The target was [ribosomal protein bS18]-alanine N-acetyltransferase from Gammaproteobacteria.

Target sequence: MRQTQLWRLLEGERLVGHGVVQIILDEAHLLNITVKPENQGRGLGLTLLEHLMSRAYAASARECFLEVRDSNTGAFKLYERYGFNEIGRRRDYYPAVGGREDAVVMACTLVD

Starting nanobody, numbered sequentially rather than by an antibody scheme: QVQLVESGGGLVQPGGSLRLSCAASGFISSINAMSWVRQAPGEGFEWVSSIARGGIIFDGDSAKGRFTTSRDDAKNTLYLQMSNLQPEDTGVYYCATLTLYSSDGFKLSWGQGTQVTVSS

A model of the two together, with the target as the first chain:
Amino acid sequence: MRQTQLWRLLEGERLVGHGVVQIILDEAHLLNITVKPENQGRGLGLTLLEHLMSRAYAASARECFLEVRDSNTGAFKLYERYGFNEIGRRRDYYPAVGGREDAVVMACTLVD
Amino acid sequence: QVQLVESGGGLVQPGGSLRLSCAASGFISSINAMSWVRQAPGEGFEWVSSIARGGIIFDGDSAKGRFTTSRDDAKNTLYLQMSNLQPEDTGVYYCATLTLYSSDGFKLSWGQGTQVTVSS
Repeated sequence: MRQTQLWRLLEGERLVGHGVVQIILDEAHLLNITVKPENQGRGLGLTLLEHLMSRAYAASARECFLEVRDSNTGAFKLYERYGFNEIGRRRDYYPAVGGREDAVVMACTLVD
Repeated sequence: QVQLVESGGGLVQPGGSLRLSCAASGFISSINAMSWVRQAPGEGFEWVSSIARGGIIFDGDSAKGRFTTSRDDAKNTLYLQMSNLQPEDTGVYYCATLTLYSSDGFKLSWGQGTQVTVSS
């Protein structure tokens, strides 16, 4: 019922990013999407997101969920542009400088 | 294996327009999203726009209001229509995509780029 997928993003033989998706029934949970700093600003985050969601749909997921730091405006905007909507918050979820910060919980319907 | 070839670059005056093309060939059924990325001389890469499956377009800040991304599936070609070009738009423009490489991996594919120069 639960499946964790680890996806690698390669440029040639070089690892430049990865993604982690957990599938539970018809729900995909995007646990991590990472592009190495020297490769950021090349649109790779959005492109990797699209492919991760495509693979989640292929694994029978129909809804996708993620959490992002409240302060991470770039990631929030990327997810919002893709079609994610904020559906809630987890108070003081992440460690932060001087304390903790909220996670913004977002969801998107997966389509083929 | 996917091959990407950009074309349509050139020299234009400020305020001018260009239409860039990216022809895709090879194993193109593995392509979902395609992106335009540019690099100015001596600078890092800047994301310009992406087009996702279903034709949904995502624009970077530099593209908003001036550039239009489109895709012709019959020709397997991605387009970037640029208008009101300014000197800061000068650079090499690449198209890029990911292809499914293995059961757990994606591979980044780039074209060789096309030069855009905006100068009076």

All structures and outcomes described here were predicted by a model, and none was measured.

The first step combined A52P in the binder's CDR2 with K107R in CDR3, and it ranked worse than the starting design. Proline restricts the backbone, while arginine keeps the positive charge on a broader group. Neither design had a reliable placement on the target, so contacts could not explain the difference.

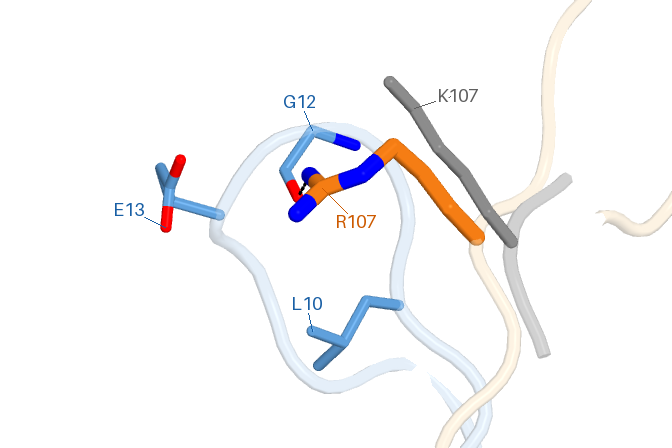
Binder K107R near target L10, G12 and E13, with the old side chain in gray, the new one in orange and target residues in blue. These views use one predicted model apiece and draw its polar contacts as dashes; the text goes by what most predictions agree on, which may be fewer bonds.

L100Y and D104G, both in CDR3, came out behind the start in the prediction. One replaced an aliphatic side chain with a phenol ring, and the other removed a charge and freed the backbone. The pose remained uncertain, and their effects could not be separated.

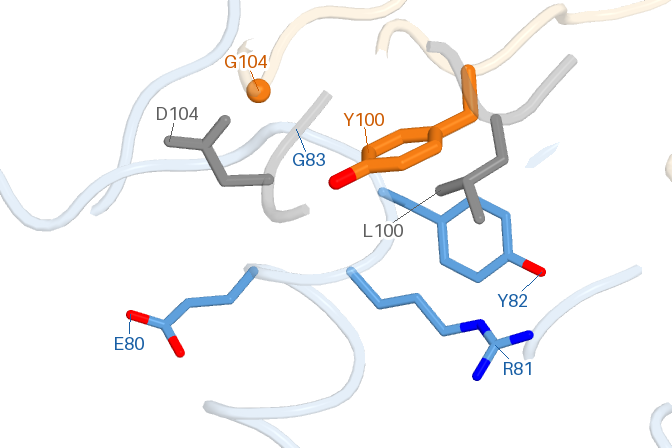
Binder L100Y and D104G with target E80, R81, Y82 and G83, the old binder superimposed on the new pose.

F106E, alone in CDR3, was disfavored by the calculation. It put a carboxylate where an aromatic ring had been. That suggested a use for a hydrophobic side chain here, although there were no trustworthy contacts to support the inference.

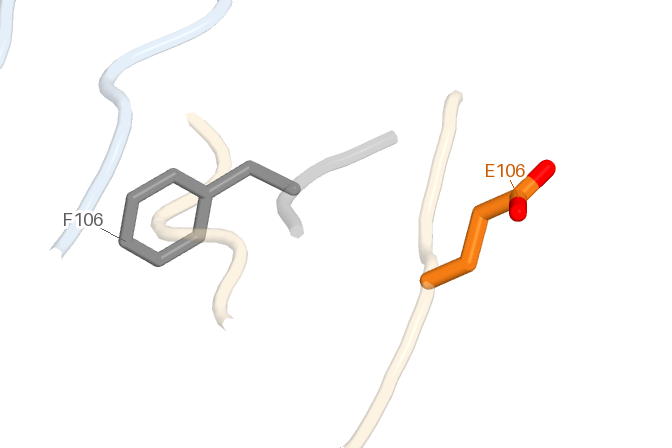
Binder F106E, with the old binder overlaid on the new pose and no target residue close enough to draw.

The next step paired N32L in CDR1 with L100F in CDR3 and ranked worse. A polar amide became a hydrocarbon and a leucine became aromatic, but the added nonpolar surface did not settle the nanobody on any site.

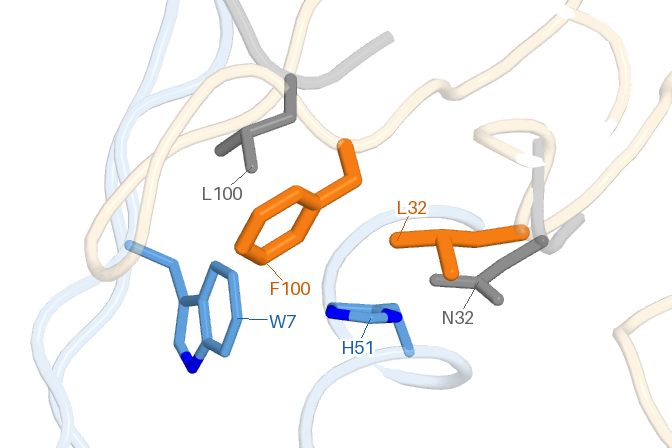
Binder N32L and L100F with target W7 and H51, the old binder aligned to the new pose.

With R53L in CDR2 and F106E in CDR3, the design fell behind the start. Both substitutions shifted the binder's charge in the negative direction, and its placement stayed unresolved. Since F106E had been disfavored alone, this said little about leucine at 53.

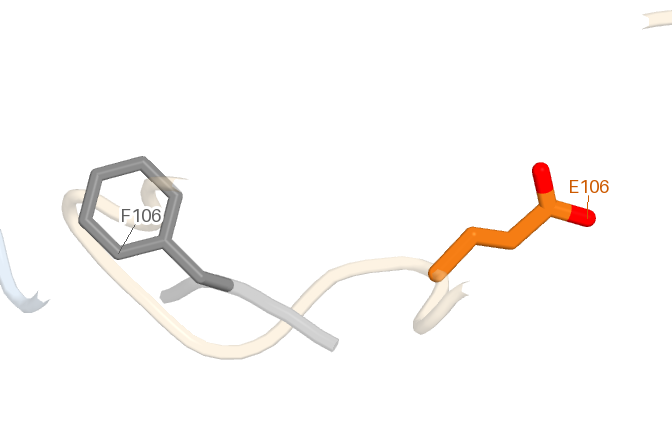
Binder F106E after superposition of the old binder on the new pose, with no target residue in drawing range.

The calculation disfavored the CDR2 pair S50N and R53S. A small hydroxyl gave way to an amide, and a long cationic side chain to a short neutral one. Both new residues can form hydrogen bonds, but the model gave them no dependable partners.

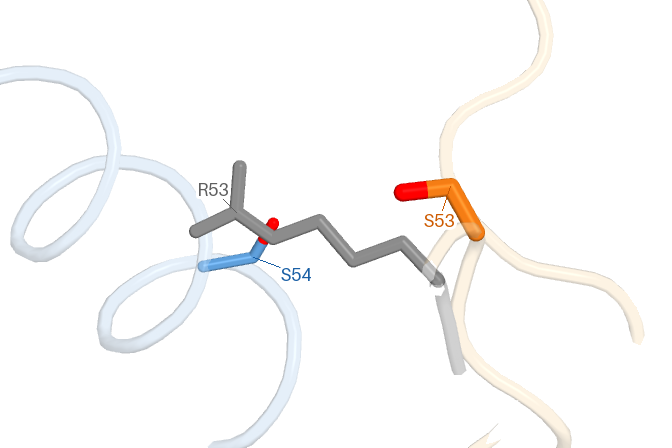
Binder R53S near target S54, with the old binder placed on the new pose.

K107W, a single substitution in CDR3, ranked worse. The flexible, charged lysine was apparently preferable to a bulky indole in this sequence, though without a defined interface the loss could not be assigned to charge or size.

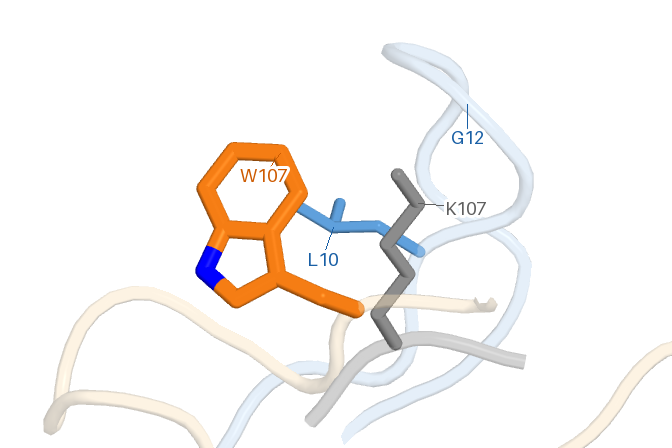
Binder K107W with target L10 and G12.

A52G in CDR2 together with Y101Q in CDR3 came out behind in the prediction. Each removed nonpolar surface, a methyl group in one case and an aromatic ring in the other. The complex was too uncertain to show whether either had been touching the target.

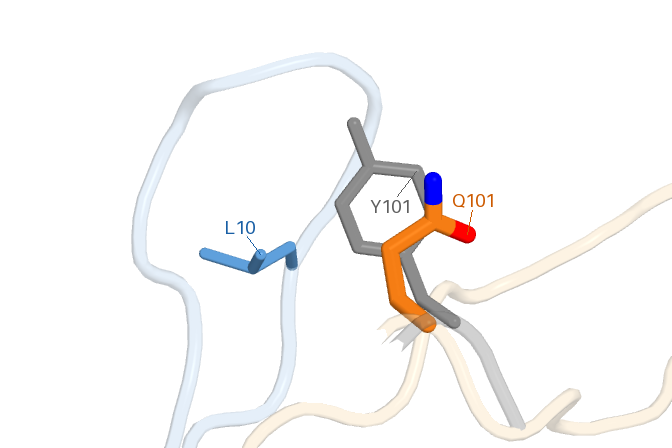
Binder Y101Q beside target L10.

A33M in CDR1 and L108G in CDR3 were disfavored as a pair. The first lengthened a very small side chain, while the second removed a hydrophobic one and probably loosened the loop. No credible pose emerged to say which mattered.

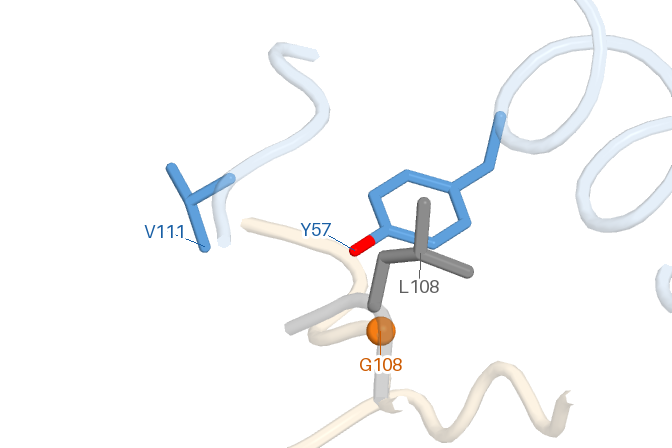
Binder L108G with target Y57 and V111, the old binder overlaid on the new pose.

N32L returned in CDR1, now with L98Y in CDR3, and the design ranked worse. Tyrosine needs more room than leucine and brings a hydroxyl to satisfy. Both designs carrying N32L had now lost, but each had a second substitution and neither had interpretable contacts.

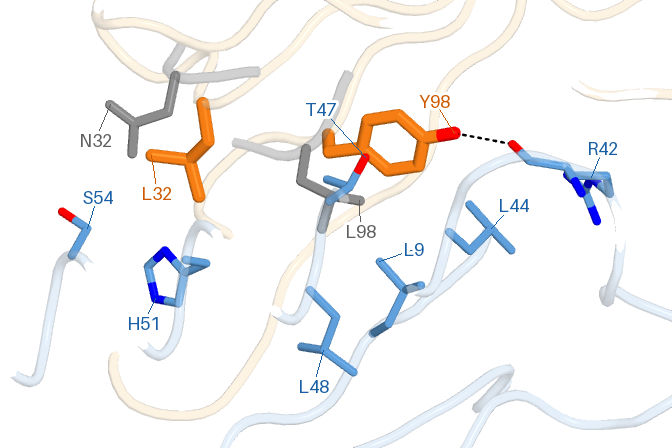
Binder L98Y and N32L among target L9, R42, L44, T47, L48, H51 and S54.

G105M in CDR3 came out about level with the start. The loop seemed to tolerate a long side chain in place of glycine, but the binding mode was still undefined, and the substitution was not kept.

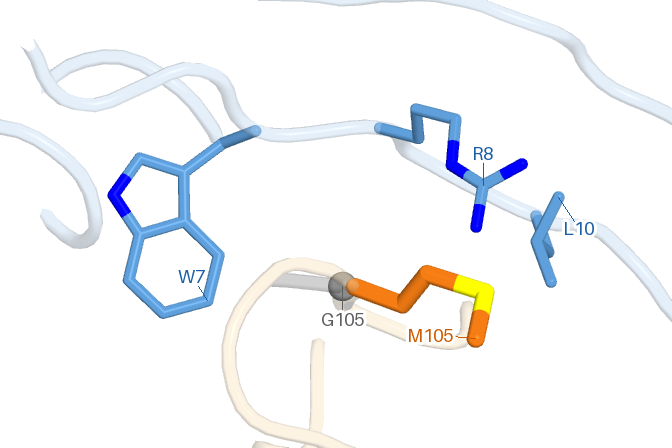
Binder G105M with target W7, R8 and L10.

In CDR2, R53E with F58Q was disfavored by the calculation. This reversed a charge and exchanged an aromatic ring for a polar amide, again without a settled pose. Every replacement of binder R53 had accompanied a loss, though none was tested alone.

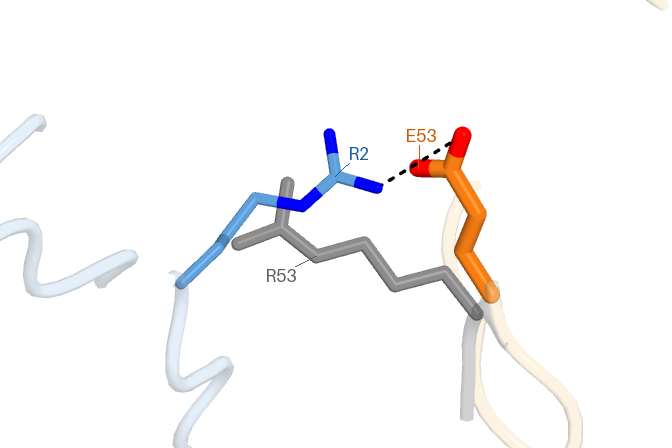
Binder R53E near target R2, the old binder superimposed on the new pose.

Combining F58W in CDR2 with F106E in CDR3 put the design behind in the prediction. Position 58 stayed aromatic and grew larger, while 106 became acidic. The glutamate could have accounted for the loss by itself, and the uncertain placement revealed nothing about the tryptophan.

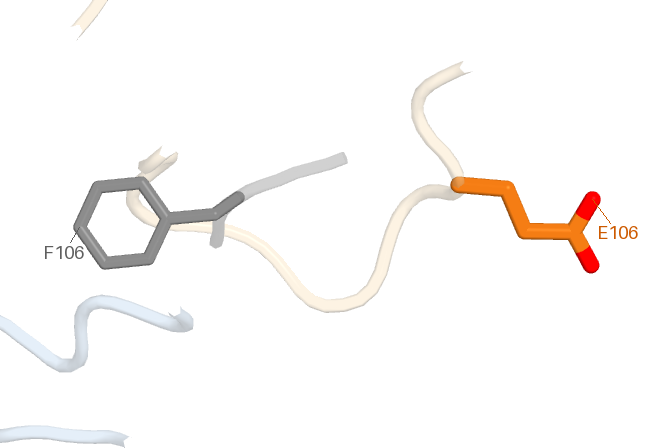
Binder F106E with the old binder aligned to the new pose and no target residue near enough to show.

F58G in CDR2 and D104E in CDR3 ranked worse. One stripped away the ring, and the other extended an acidic side chain by a methylene. Contacts offered no explanation, and the starting sequence remained the running best.

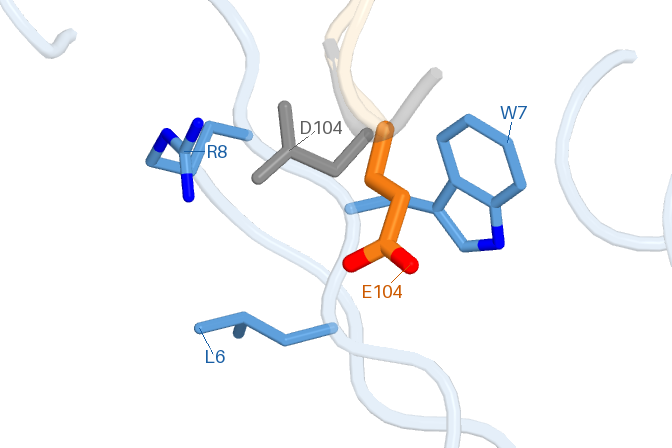
Binder D104E with target L6, W7 and R8.

The calculation disfavored L108F in CDR3. The position stayed hydrophobic, so shape or size may have mattered. Together with the earlier glycine variant, this was compatible with a preference for leucine, but there was no reliable structure to confirm it.

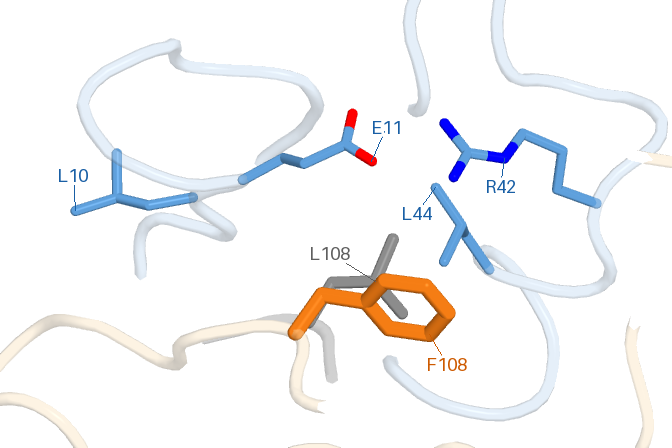
Binder L108F with target L10, E11, R42 and L44.

F58W in CDR2 with D104V in CDR3 ranked better and became the running best. Where the start had no dependable pose, this design had identifiable contacts. Binder W58 lay against target L46, E50, R81 and Y82 and formed a hydrogen bond to the backbone of R81. An indole suits such a site, because it offers a broad face to the nonpolar parts of these side chains and has an NH donor that phenylalanine lacks.

Binder V104 made a main-chain hydrogen bond with the backbone of target R8, in a strand. That bond does not require a valine side chain, but valine's preference for extended conformations may have helped the loop align there. Neither substitution was tested alone, and F58W had lost when paired with F106E, so the gain belonged to the combination.

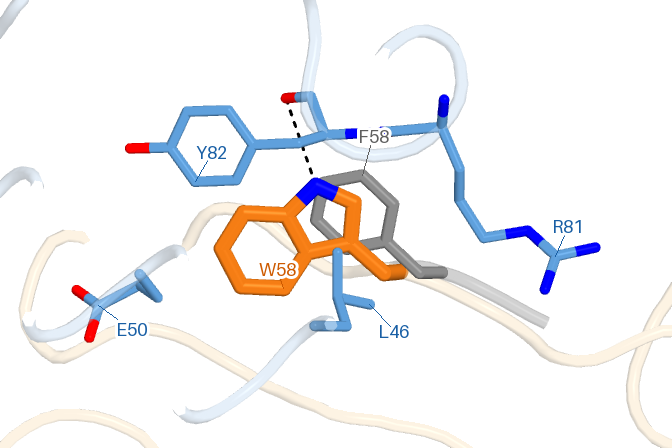
Binder F58W with target L46, E50, R81 and Y82.

On that background, F106L in CDR3 came out ahead in the prediction and was carried forward. The phenylalanine had contacted target W7, L48, H51 and R55. Leucine kept W7 and H51, gave up L48 and R55, and picked up L9, while the backbone hydrogen bonds to target R8 and L10 persisted.

Elsewhere, binder N32 lost its hydrogen bond to target S54, and binder L98 no longer touched target H51. The gain therefore seemed to reflect fit more than extent of contact. A smaller, branched side chain may have sat more comfortably between the target's strand and helix while retaining the hydrophobic character that glutamate had removed.

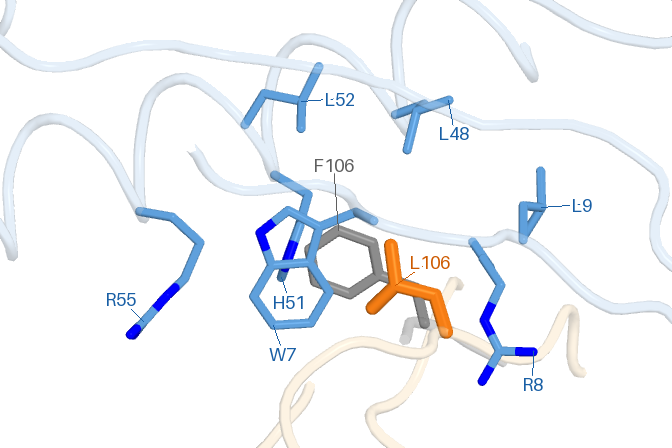
Binder F106L among target W7, R8, L9, L48, H51, L52 and R55.

When G54S and I56R were added in CDR2, the modelled interface improved greatly over the running best, and both were kept. Neither original residue had made a persistent contact. Binder R56 now donated a hydrogen bond to the backbone of target Y82, next to the site occupied by binder W58, and binder S54 just grazed target D112. A hydrogen bond from binder S35 to target T47 was lost.

Arginine has the reach and the donors to engage a backbone carbonyl, which isoleucine cannot do, and serine may have steadied the loop by replacing a glycine. Still, these modest contact changes did not fully explain so large a gain, and neither substitution could be credited separately.

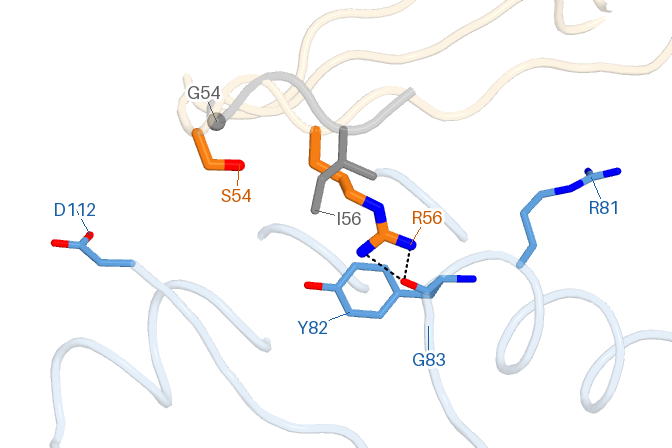
Binder I56R and G54S with target R81, Y82, G83 and D112.

This design was the best overall. It carried G54S, I56R, F58W, D104V and F106L, ranked far better than the start, and had a confidently predicted interface.

Final sequence: QVQLVESGGGLVQPGGSLRLSCAASGFISSINAMSWVRQAPGEGFEWVSSIARSGRIWDGDSAKGRFTTSRDDAKNTLYLQMSNLQPEDTGVYYCATLTLYSSVGLKLSWGQGTQVTVSS

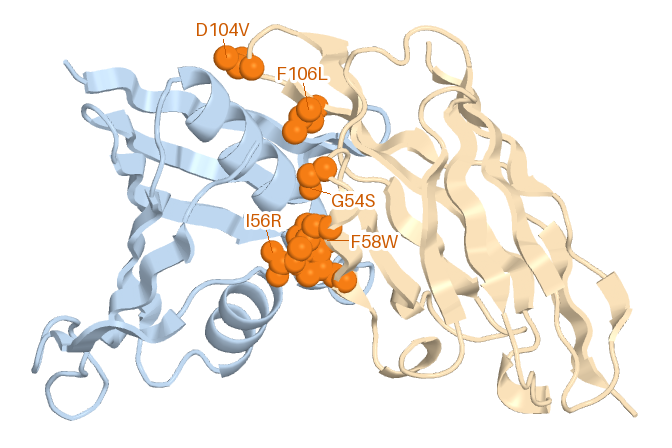
The whole final complex, with the target in pale blue, the binder in pale orange and side chains that differ from the start as orange spheres.

For this target, the predictions favored a CDR3 that paired with a strand through its backbone, with binder V104, L106 and L108 hydrogen bonded to target R8 and L10. Mostly hydrophobic side chains surrounded that pairing. Binder L106 met target W7, L9 and H51, and binder L108 met target E11 and L44. Binder L98 lay on target L9, T47 and L48, binder L100 on target W7, and binder Y101 and K107 on target L10. The clearest preference was at 106, where leucine ranked above phenylalanine and glutamate below it.

In CDR2, the favored designs offered a large aromatic donor at 58 and a long polar donor at 56 to the backbone of target R81 and Y82, though each arrived with another substitution. Unchanged residues completed the surface: binder N32, A33 and A52 gathered around target E50, with N32 supplying a hydrogen bond, and framework F45, W47 and W110 rested against target R42.

The predictions argued most directly against an acid at binder 106, tryptophan at 107 and phenylalanine at 108. Replacing N32, A33, A52 or R53, or removing the ring at 58, was disfavored only in pairs, which made those weaker warnings. Overall, the calculation favored leucine-sized packing along the strand and hydrogen bonds to the target's backbone over extra aromatic bulk in CDR3.